# Substitutions in a minibinder against Streptomyces toxin Doc

The starting design was a 94-residue minibinder that laid its beta strands across a largely helical face of the toxin Doc from Streptomyces. All structures and binding outcomes described here were computed, not measured.

Target sequence: MDLHIDIRWLLDRQEELLGKDLGVRDYSGLVAAVARHRVNTPQLDMGTPDAYWRAAALLEQLVLLRPLPARNAYFAYGVAVAYIRASGEEIDDSFELWRDLITDIRALRLTVYDIADRMRSWSSNG

Starting binder sequence: DDDNDDNLYTIVIKMNKKDAIKFYKKLKKLLRKLQKAGKVHWEEFFGVDLKGNNKIVIMVRMKGAQIFFIFIFDKDTDEVIIKIWLVWAKKDDN

This is the structural model for those sequences.
């Protein structure tokens, strides 16, 4: 399923994950995340982004731009998991996997494609 | 995570649409030159906020740093807000 979300969807996830009291420090990070996840422009023969790529776009922007006053990593993780599941796909939500992924994103070691590939790699073939 | 900002710097600039479009065009011209030279990779994506203001996001990736330019075009006025995020990699994770 090719799910496109909006800022209200992100705000609903914020309330679910973090409650009502925290608010938003800067909406620009939310706008950027929504904008990036909607990208459908192939650059060469890359095909249409899947749910994992779109979740990676959300995660990347929220982690780097930090739209909330606090708990941005936790929020970004919860958004990405919720997006993948809302798209009808499965994802390993183990805290340690996501903590390690976010650490690498913050270190600027990963592109959005690398992030998506890591998420896909967590599906065991064994 | 406490969301410390020791590797993040933010700048806010206000200008009118005419000047903002000039800046935007000059920025893209520079980024195309830098990408051709192998110095950066950049992308552009478009959005709309809750108030209906058009947003342009330019994301620039280079060795050890990323820069975001977010142009916010007010739908009702001649004002453009340009928010710039500079993020850099900390050394301790190499």
């Amino acid at each position: 399923m090719d799910l496109h979300i909006d800022i209200r969807w992100l705000l609903d996830r914020q309330e679910e994950l973090l409650g009502k009291d925290l608010g938003v420090r800067d909406y620009s990070g939310l706008v950027a995340a929504v904008a990036r996840h909607r990208v459908n422009t192939p650059q060469l023969d890359m095909g249409t982004p899947d749910a994992y790529w779109r979740a990676a776009a959300l995660l990347e922007q929220l982690v780097l731009l930090r739209p909330l006053p606090a708990r941005n990593a936790y929020f970004a993780y919860g958004v990405a998991v919720a997006y993948i599941r809302a798209s009808g796909e499965e994802i390993d939500d183990s805290f340690e996997l996501w903590r390690d992924l976010i650490t690498d994103i913050r270190a600027l070691r990963l592109t959005v494609y690398d992030i998506a590939d890591r998420m896909r790699s967590w599906s065991s073939n064994g | 995570d406490d969301d410390n900002d020791d590797n993040l710097y933010t700048i806010v600039i206000k200008m009118n649409k005419k000047d903002a479009i000039k800046f935007y065009k000059k920025l893209k011209k520079l980024l195309r030159k830098l990408q051709k030279a192998g110095k950066v990779h950049w992308e552009e994506f478009f959005g709309v906020d809750l108030k209906g203001n058009n947003k342009i996001v330019i994301m620039v990736r280079m060795k050890g740093a990323q820069i975001f330019f977010i142009f916010i075009f007010d739908k009702d006025t001649d004002e453009v807000i340009i928010k710039i995020w500079l993020v850099w990699a900390k050394k301790d994770d190499n």

On the binder's second strand, Phe45 rested against target Ala35 and Arg36. On the fourth, Phe68 covered target Leu64 and Leu65, and on the fifth, Lys83 and Trp85 met target Asp26 and Ser28. The binder's acidic N-terminal loop paired with target Arg25, Arg66 and Arg106. Each variant was compared with its parent, the best design at that point.

## Asp3Gly and Phe45Leu

When Asp3Gly and Phe45Leu were applied, predicted binding went down sharply. Binder Asp3 had hydrogen-bonded to target Arg71 and Asn72 and formed a salt bridge with Arg106, whereas glycine held no lasting contact. Binder Leu45 still reached target Ala35 and Arg36, though without an aromatic ring. Either loss could have been responsible, and neither substitution was kept.

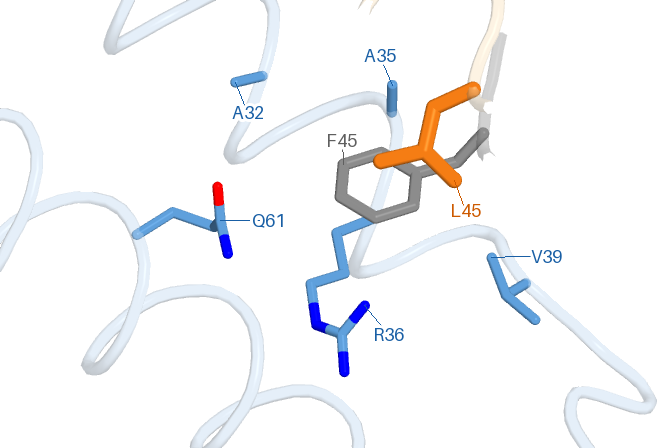
Phe45Leu near target Ala35 and Arg36, with the old side chain in gray, the new one in orange and target residues in blue. The close-ups each come from a single predicted structure, whose polar contacts are dashed; the text follows the consensus of the predictions, so the two can differ.

## Met59Gln

The Met59Gln variant's predicted binding paralleled the parent's. On the binder's third strand, methionine had only grazed target Arg36, Glu60 and Gln61. Glutamine made a hydrogen bond to Gln61, while binder Arg61 lost contact with target Thr111. The new bond may only have repaid the cost of taking an amide out of water. Methionine stayed.

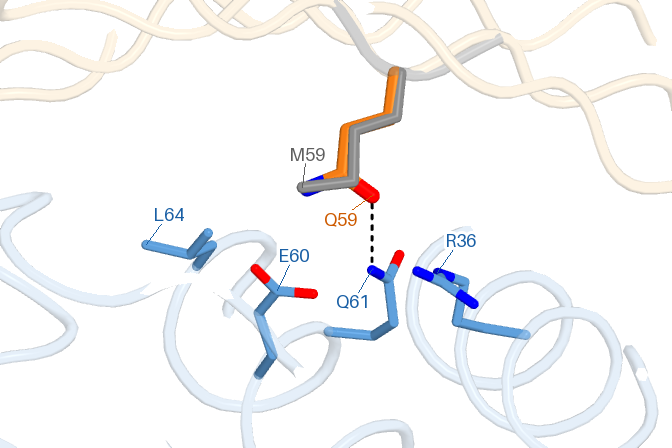
Met59Gln with target Arg36, Glu60, Gln61 and Leu64.

## Trp85Lys

Trp85Lys was evaluated for its effect on binding, and the prediction was favorable. Tryptophan had lain against target Asp26, Ser28 and Leu65 and hydrogen-bonded to the Leu65 backbone. Lysine kept contact with Leu65 and added a salt bridge to Asp26, although the binder's N-terminal loop lost salt bridges elsewhere. A hydrocarbon stem ending in a positive charge plausibly suited this spot, where a leucine lay beside an acid. The variant became the parent.

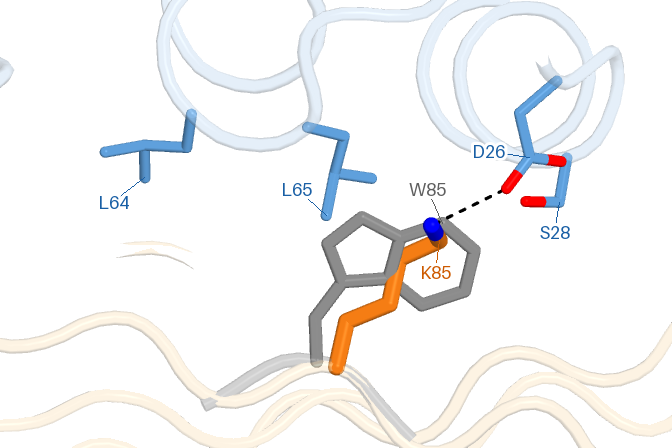
Trp85Lys with target Asp26, Ser28 and Leu65.

## Asp5Ile and Phe45Gln

With Asp5Ile and Phe45Gln made, modelled recognition of the target deteriorated greatly. In this parent, binder Asp5 formed a salt bridge with target Arg106; isoleucine gave that up and merely brushed target Arg66. Binder Gln45 touched target Ala35, Arg36 and Val39, but put a polar amide on a largely nonpolar patch. Both changes were plausible liabilities, and the pair was dropped.

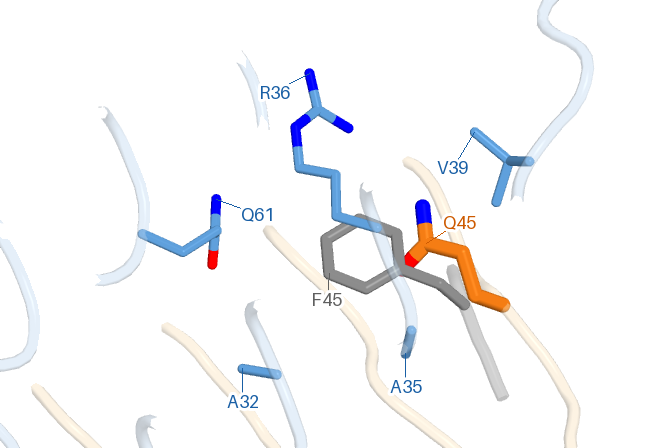
Phe45Gln with target Ala35, Arg36 and Val39.

## Leu50Gln and Gln66Phe

When Leu50Gln and Gln66Phe were applied, predicted binding stayed flat. Binder loop residue 50 largely withdrew from target Ile7. On the fourth strand, Phe66 kept the contact with target Leu108 and extended it to Leu64. A hydrophobic loss and gain may have cancelled, or neither may have mattered much. The parent was retained.

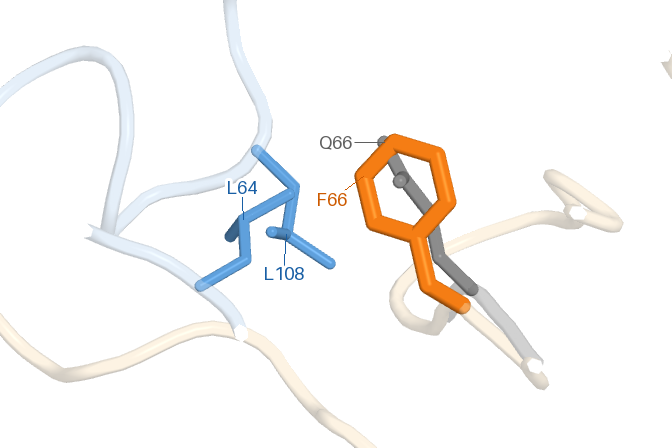
Gln66Phe with target Leu64 and Leu108.

## Gln66Thr and Trp88Leu

The variant carrying Gln66Thr and Trp88Leu outperformed the parent in predicted binding. Binder Thr66 gave up most of glutamine's contact with target Leu108. On the fifth strand, Leu88 only skimmed target Arg106 and Leu108, as tryptophan had.

These local contacts did not explain the gain. Elsewhere, binder Phe68 reached target Gln61, binder Val87 met target Leu64, and binder Asp1 paired with target Arg106, so the smaller side chains may have let the sheet settle differently. Both substitutions were carried forward, their separate contributions unknown.

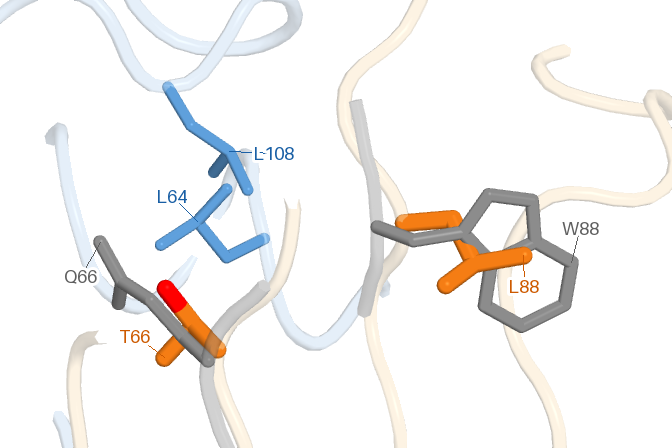
Gln66Thr and Trp88Leu with target Leu64 and Leu108.

## Ala89Pro

Ala89Pro was assessed, and its computed effect on binding was neutral. In this binder loop, proline lay against target Ala107 and Leu108 just as alanine had, while the recently gained contacts of binder Asp1 and Val87 lapsed. The loop apparently tolerated a more constrained backbone without profiting from it. Alanine stayed.

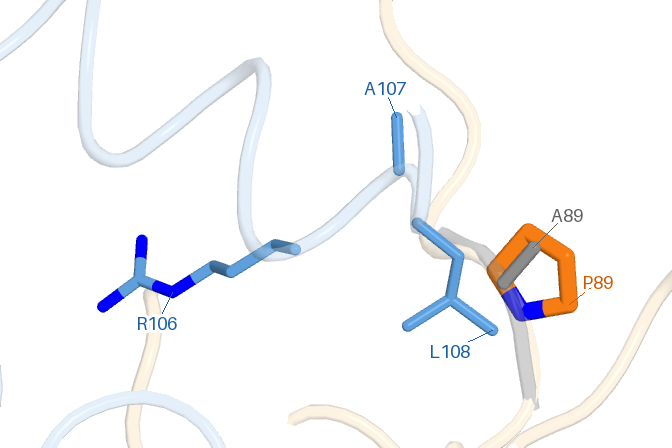
Ala89Pro with target Arg106, Ala107 and Leu108.

## Phe45Ile

Once Phe45Ile was made, predicted recognition of the target deteriorated severely. Phenylalanine had spanned target Ala35, Arg36 and Gln61. Isoleucine kept the first two and picked up Val39, but no longer reached Gln61. As a lone substitution, it showed that hydrophobicity was not enough here: a flat ring probably bridged the two target helices in a way that a shorter, branched side chain could not. It was discarded.

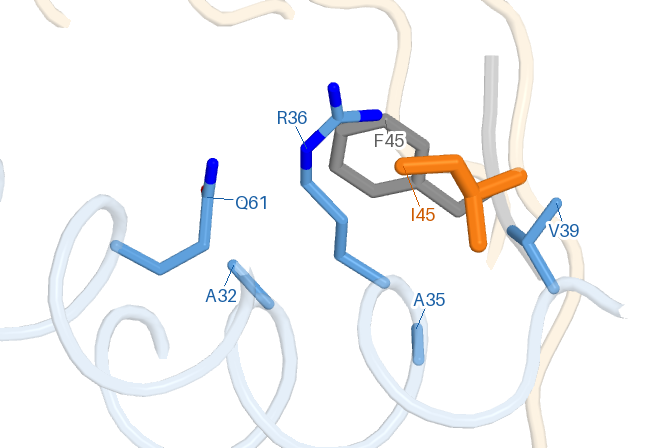
Phe45Ile with target Ala35, Arg36, Val39 and Gln61.

## Lys83Met

With Lys83Met applied, computed binding held level. Methionine removed this position's salt bridge to target Asp26 and made only glancing contact with Asp26 and Ser28. Binder Lys85 still paired with the same aspartate, which may have made a second positive charge dispensable. The parent kept its lysine.

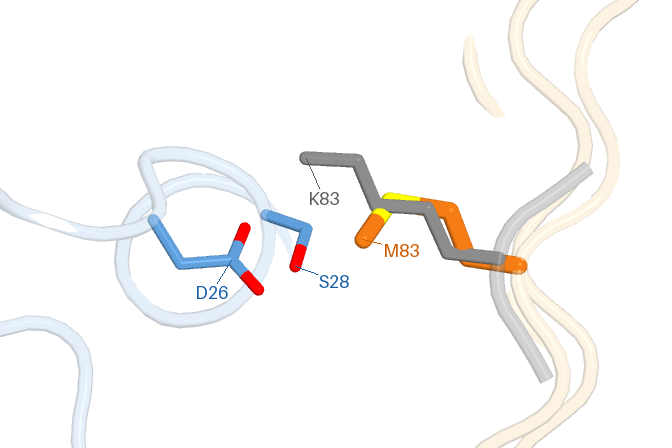
Lys83Met with target Asp26 and Ser28.

## Met59Gln and Thr66Val

The Met59Gln and Thr66Val variant matched the parent in modelled binding. Binder residue 59 traded contact with target Glu60 for a hydrogen bond to Gln61. Binder Val66, with a methyl in place of threonine's hydroxyl, settled against target Leu108. Both contacts were chemically reasonable, but together they brought no advantage, and neither substitution was adopted.

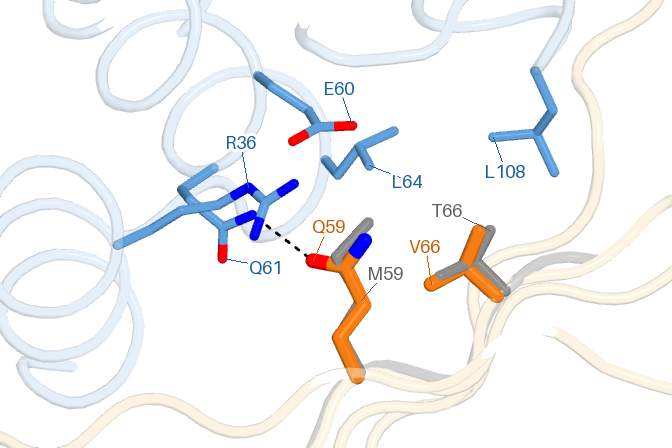
Met59Gln and Thr66Val with target Glu60, Gln61 and Leu108.

## Lys39Leu and Phe45Trp

Lys39Leu and Phe45Trp were evaluated together, and the binding prediction was neutral. Binder loop residue 39 had no persistent target contact in either form. Binder Trp45 preserved the contacts with target Ala35, Arg36 and Gln61, added Val39, and hydrogen-bonded to the Ala32 backbone. Its tolerance supported the inference that this site preferred an aromatic ring reaching Gln61, though the extra contacts earned nothing evident. The parent was unchanged.

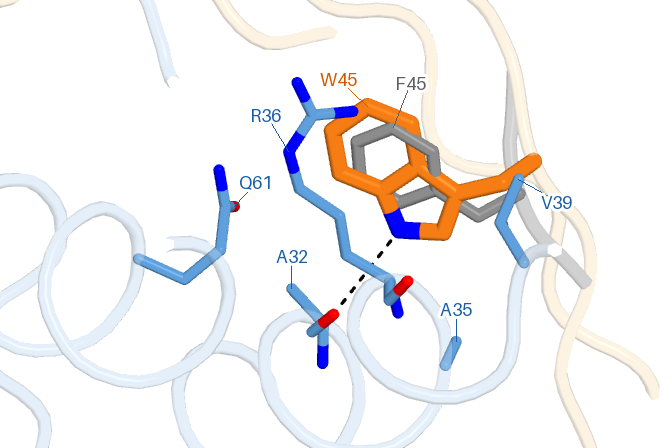
Phe45Trp with target Ala32, Ala35, Arg36, Val39 and Gln61.

## Phe45Leu and Lys83Ser

After Phe45Leu and Lys83Ser were made, computed recognition of the target fell steeply. Binder Leu45 stayed on target Ala35 and Arg36 but lost Gln61, and binder Ser83 gave up the salt bridge to target Asp26. Because Lys83Met had removed that bridge harmlessly, the missing ring was the likelier cause, although serine was not tested alone. Both were rejected.

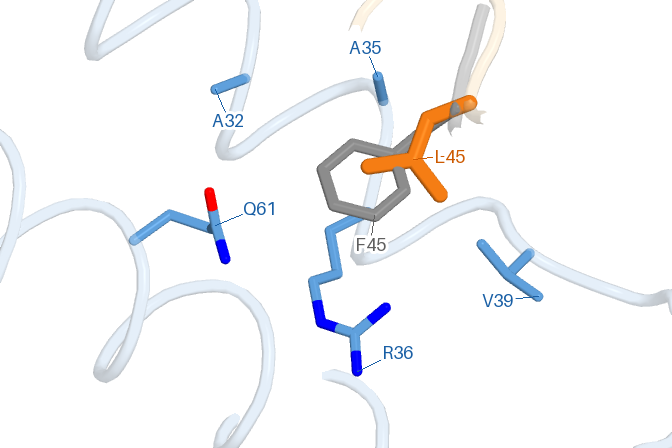
Phe45Leu with target Ala35, Arg36 and Gln61.

## Asp3Glu and Lys90Ser

Applying Asp3Glu and Lys90Ser left predicted binding about where it was. Binder residue 3 exchanged a hydrogen bond to the target Asn72 backbone for contact with Ala70. In the binder's C-terminal loop, Ser90 removed a positive charge close to target Arg106 and kept the backbone-to-backbone hydrogen bond with it. Any relief of repulsion was apparently small or offset, and the pair was not carried forward.

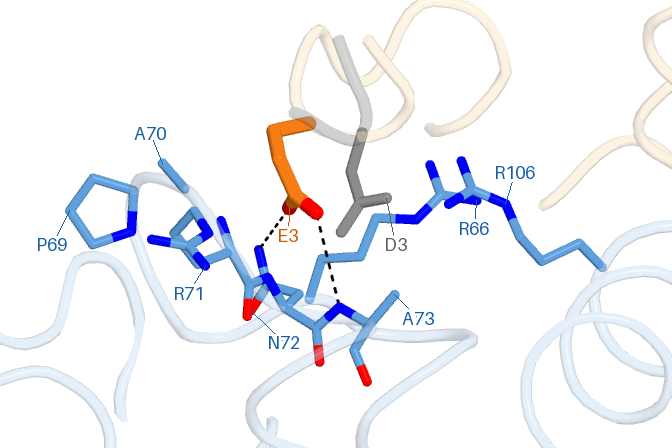
Asp3Glu with target Ala70, Arg71 and Asn72.

## Gly47Leu and Lys55Tyr

The Gly47Leu and Lys55Tyr variant surpassed the parent in predicted binding. On the binder's second strand, glycine had scarcely reached target Ala35, whereas leucine fitted against target Ile7, Val31, Val34, Ala35 and Arg38. On the third strand, Tyr55 kept lysine's contact with target Val31 and added Ser28.

Covering this mostly hydrophobic helical surface probably drove the gain. Leucine made the more extensive new contacts, but neither substitution was isolated. Both entered the parent.

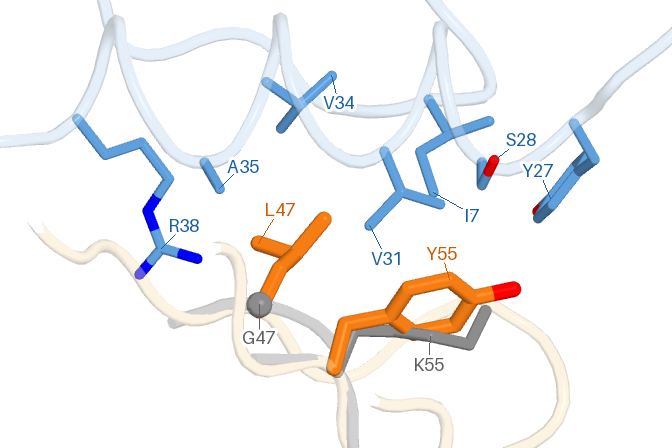
Gly47Leu and Lys55Tyr with target Ile7, Ser28, Val31, Val34, Ala35 and Arg38.

## Phe68Tyr

Phe68Tyr was examined, and the call on predicted binding was neutral. The binder's ring remained on target Gln61 and Leu65, gaining a hydrogen bond to Gln61 while losing Leu64, which binder Val87 now touched. The exchange of nonpolar contact for a polar bond seemed roughly even. Phenylalanine stayed.

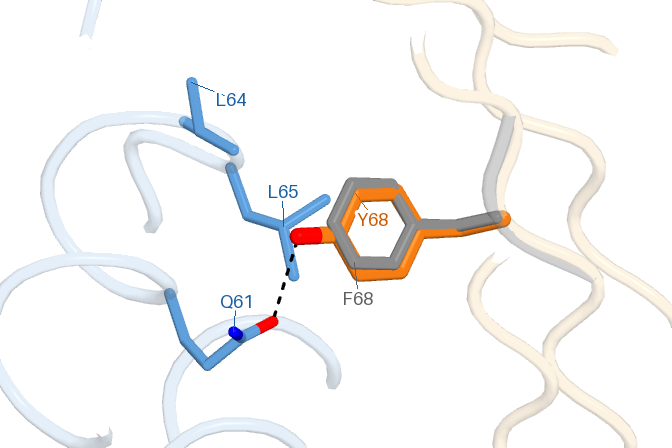
Phe68Tyr with target Gln61, Leu64 and Leu65.

## Phe46His

With Phe46His made, modelled recognition of the target continued essentially unaltered. Both residues lay at the very edge of contact with target Ala35. Side chains alternate sides along a strand, so binder residue 46 probably pointed away from the surface its two neighbors engaged. The substitution was not kept.

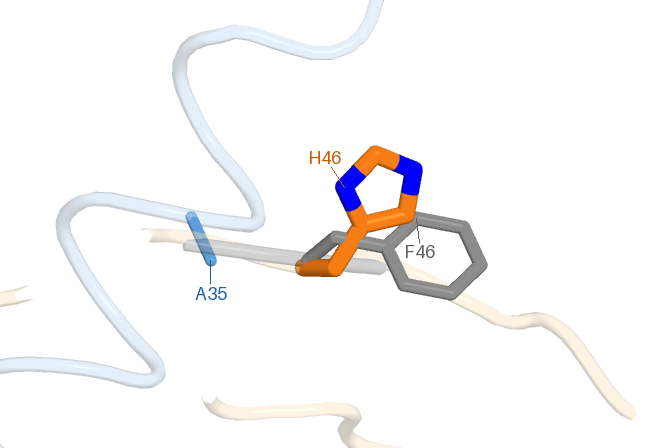
Phe46His with target Ala35.

## Thr66Met

When Thr66Met was applied, expected binding stayed flat. The longer side chain reached target Leu64 and Leu108, where threonine had hardly met Leu108. Binder Arg61 gained a salt bridge to target Glu60 and hydrogen bonds to the target backbone, but left target Thr111, and binder Phe68 lost target Leu64. Contacts seemed to be redistributed without net benefit, and threonine stayed.

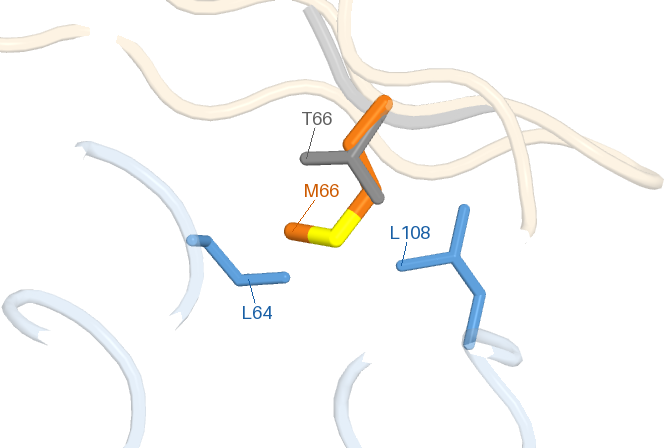
Thr66Met with target Leu64 and Leu108.

## Met59Val and Lys85Glu

The Met59Val and Lys85Glu variant underperformed the parent in predicted binding. Binder Val59 lost methionine's contact with target Glu60. Binder Glu85 still lay against target Leu65, but set a negative charge beside Asp26 in place of a salt bridge. Repulsion was a likely cause, consistent with the earlier gain from lysine, though valine may have contributed. Neither was kept.

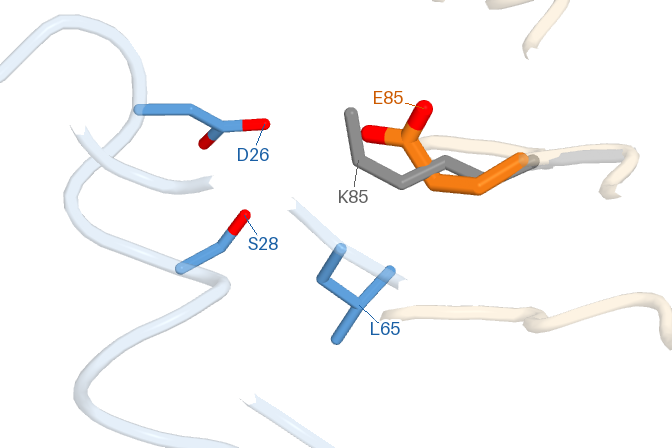
Lys85Glu with target Asp26, Ser28 and Leu65.

## The resulting design

The best design carried Gly47Leu, Lys55Tyr, Gln66Thr, Trp85Lys and Trp88Leu. Its predicted binding was far better than the starting design's, and its interface was modelled with confidence.

Final binder sequence: DDDNDDNLYTIVIKMNKKDAIKFYKKLKKLLRKLQKAGKVHWEEFFLVDLKGNNYIVIMVRMKGATIFFIFIFDKDTDEVIIKIKLVLAKKDDN

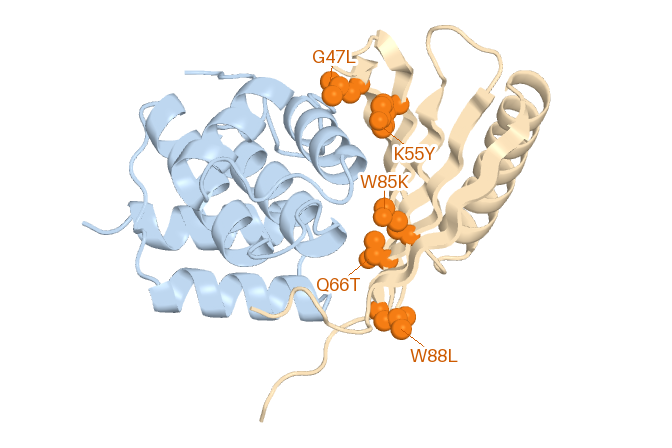
The whole final complex, with the target in pale blue, the binder in pale orange and side chains that differ from the start as orange spheres.

## What the predictions favored

The predictions favored a binder sheet with a largely hydrophobic face against Doc's helices. The clearest preference was for an aromatic ring at binder position 45, spanning target Ala35, Arg36 and Gln61; phenylalanine or tryptophan served. Binder Leu47 and Tyr55 were favored as a pair over the surface around target Val31, and binder position 68 accepted phenylalanine or tyrosine against target Leu65. At binder position 85, lysine suited target Asp26 and Leu65. The smaller Thr66 and Leu88 in the binder helped jointly, for uncertain reasons.

The predictions argued against aliphatic or amide side chains at binder position 45. They also cautioned against an acid at 85 and against removing the charges at 3 and 5, although that evidence came only from paired substitutions. Extra hydrogen bonds to target Gln61 and larger hydrophobic residues at binder position 66 brought no predicted gain.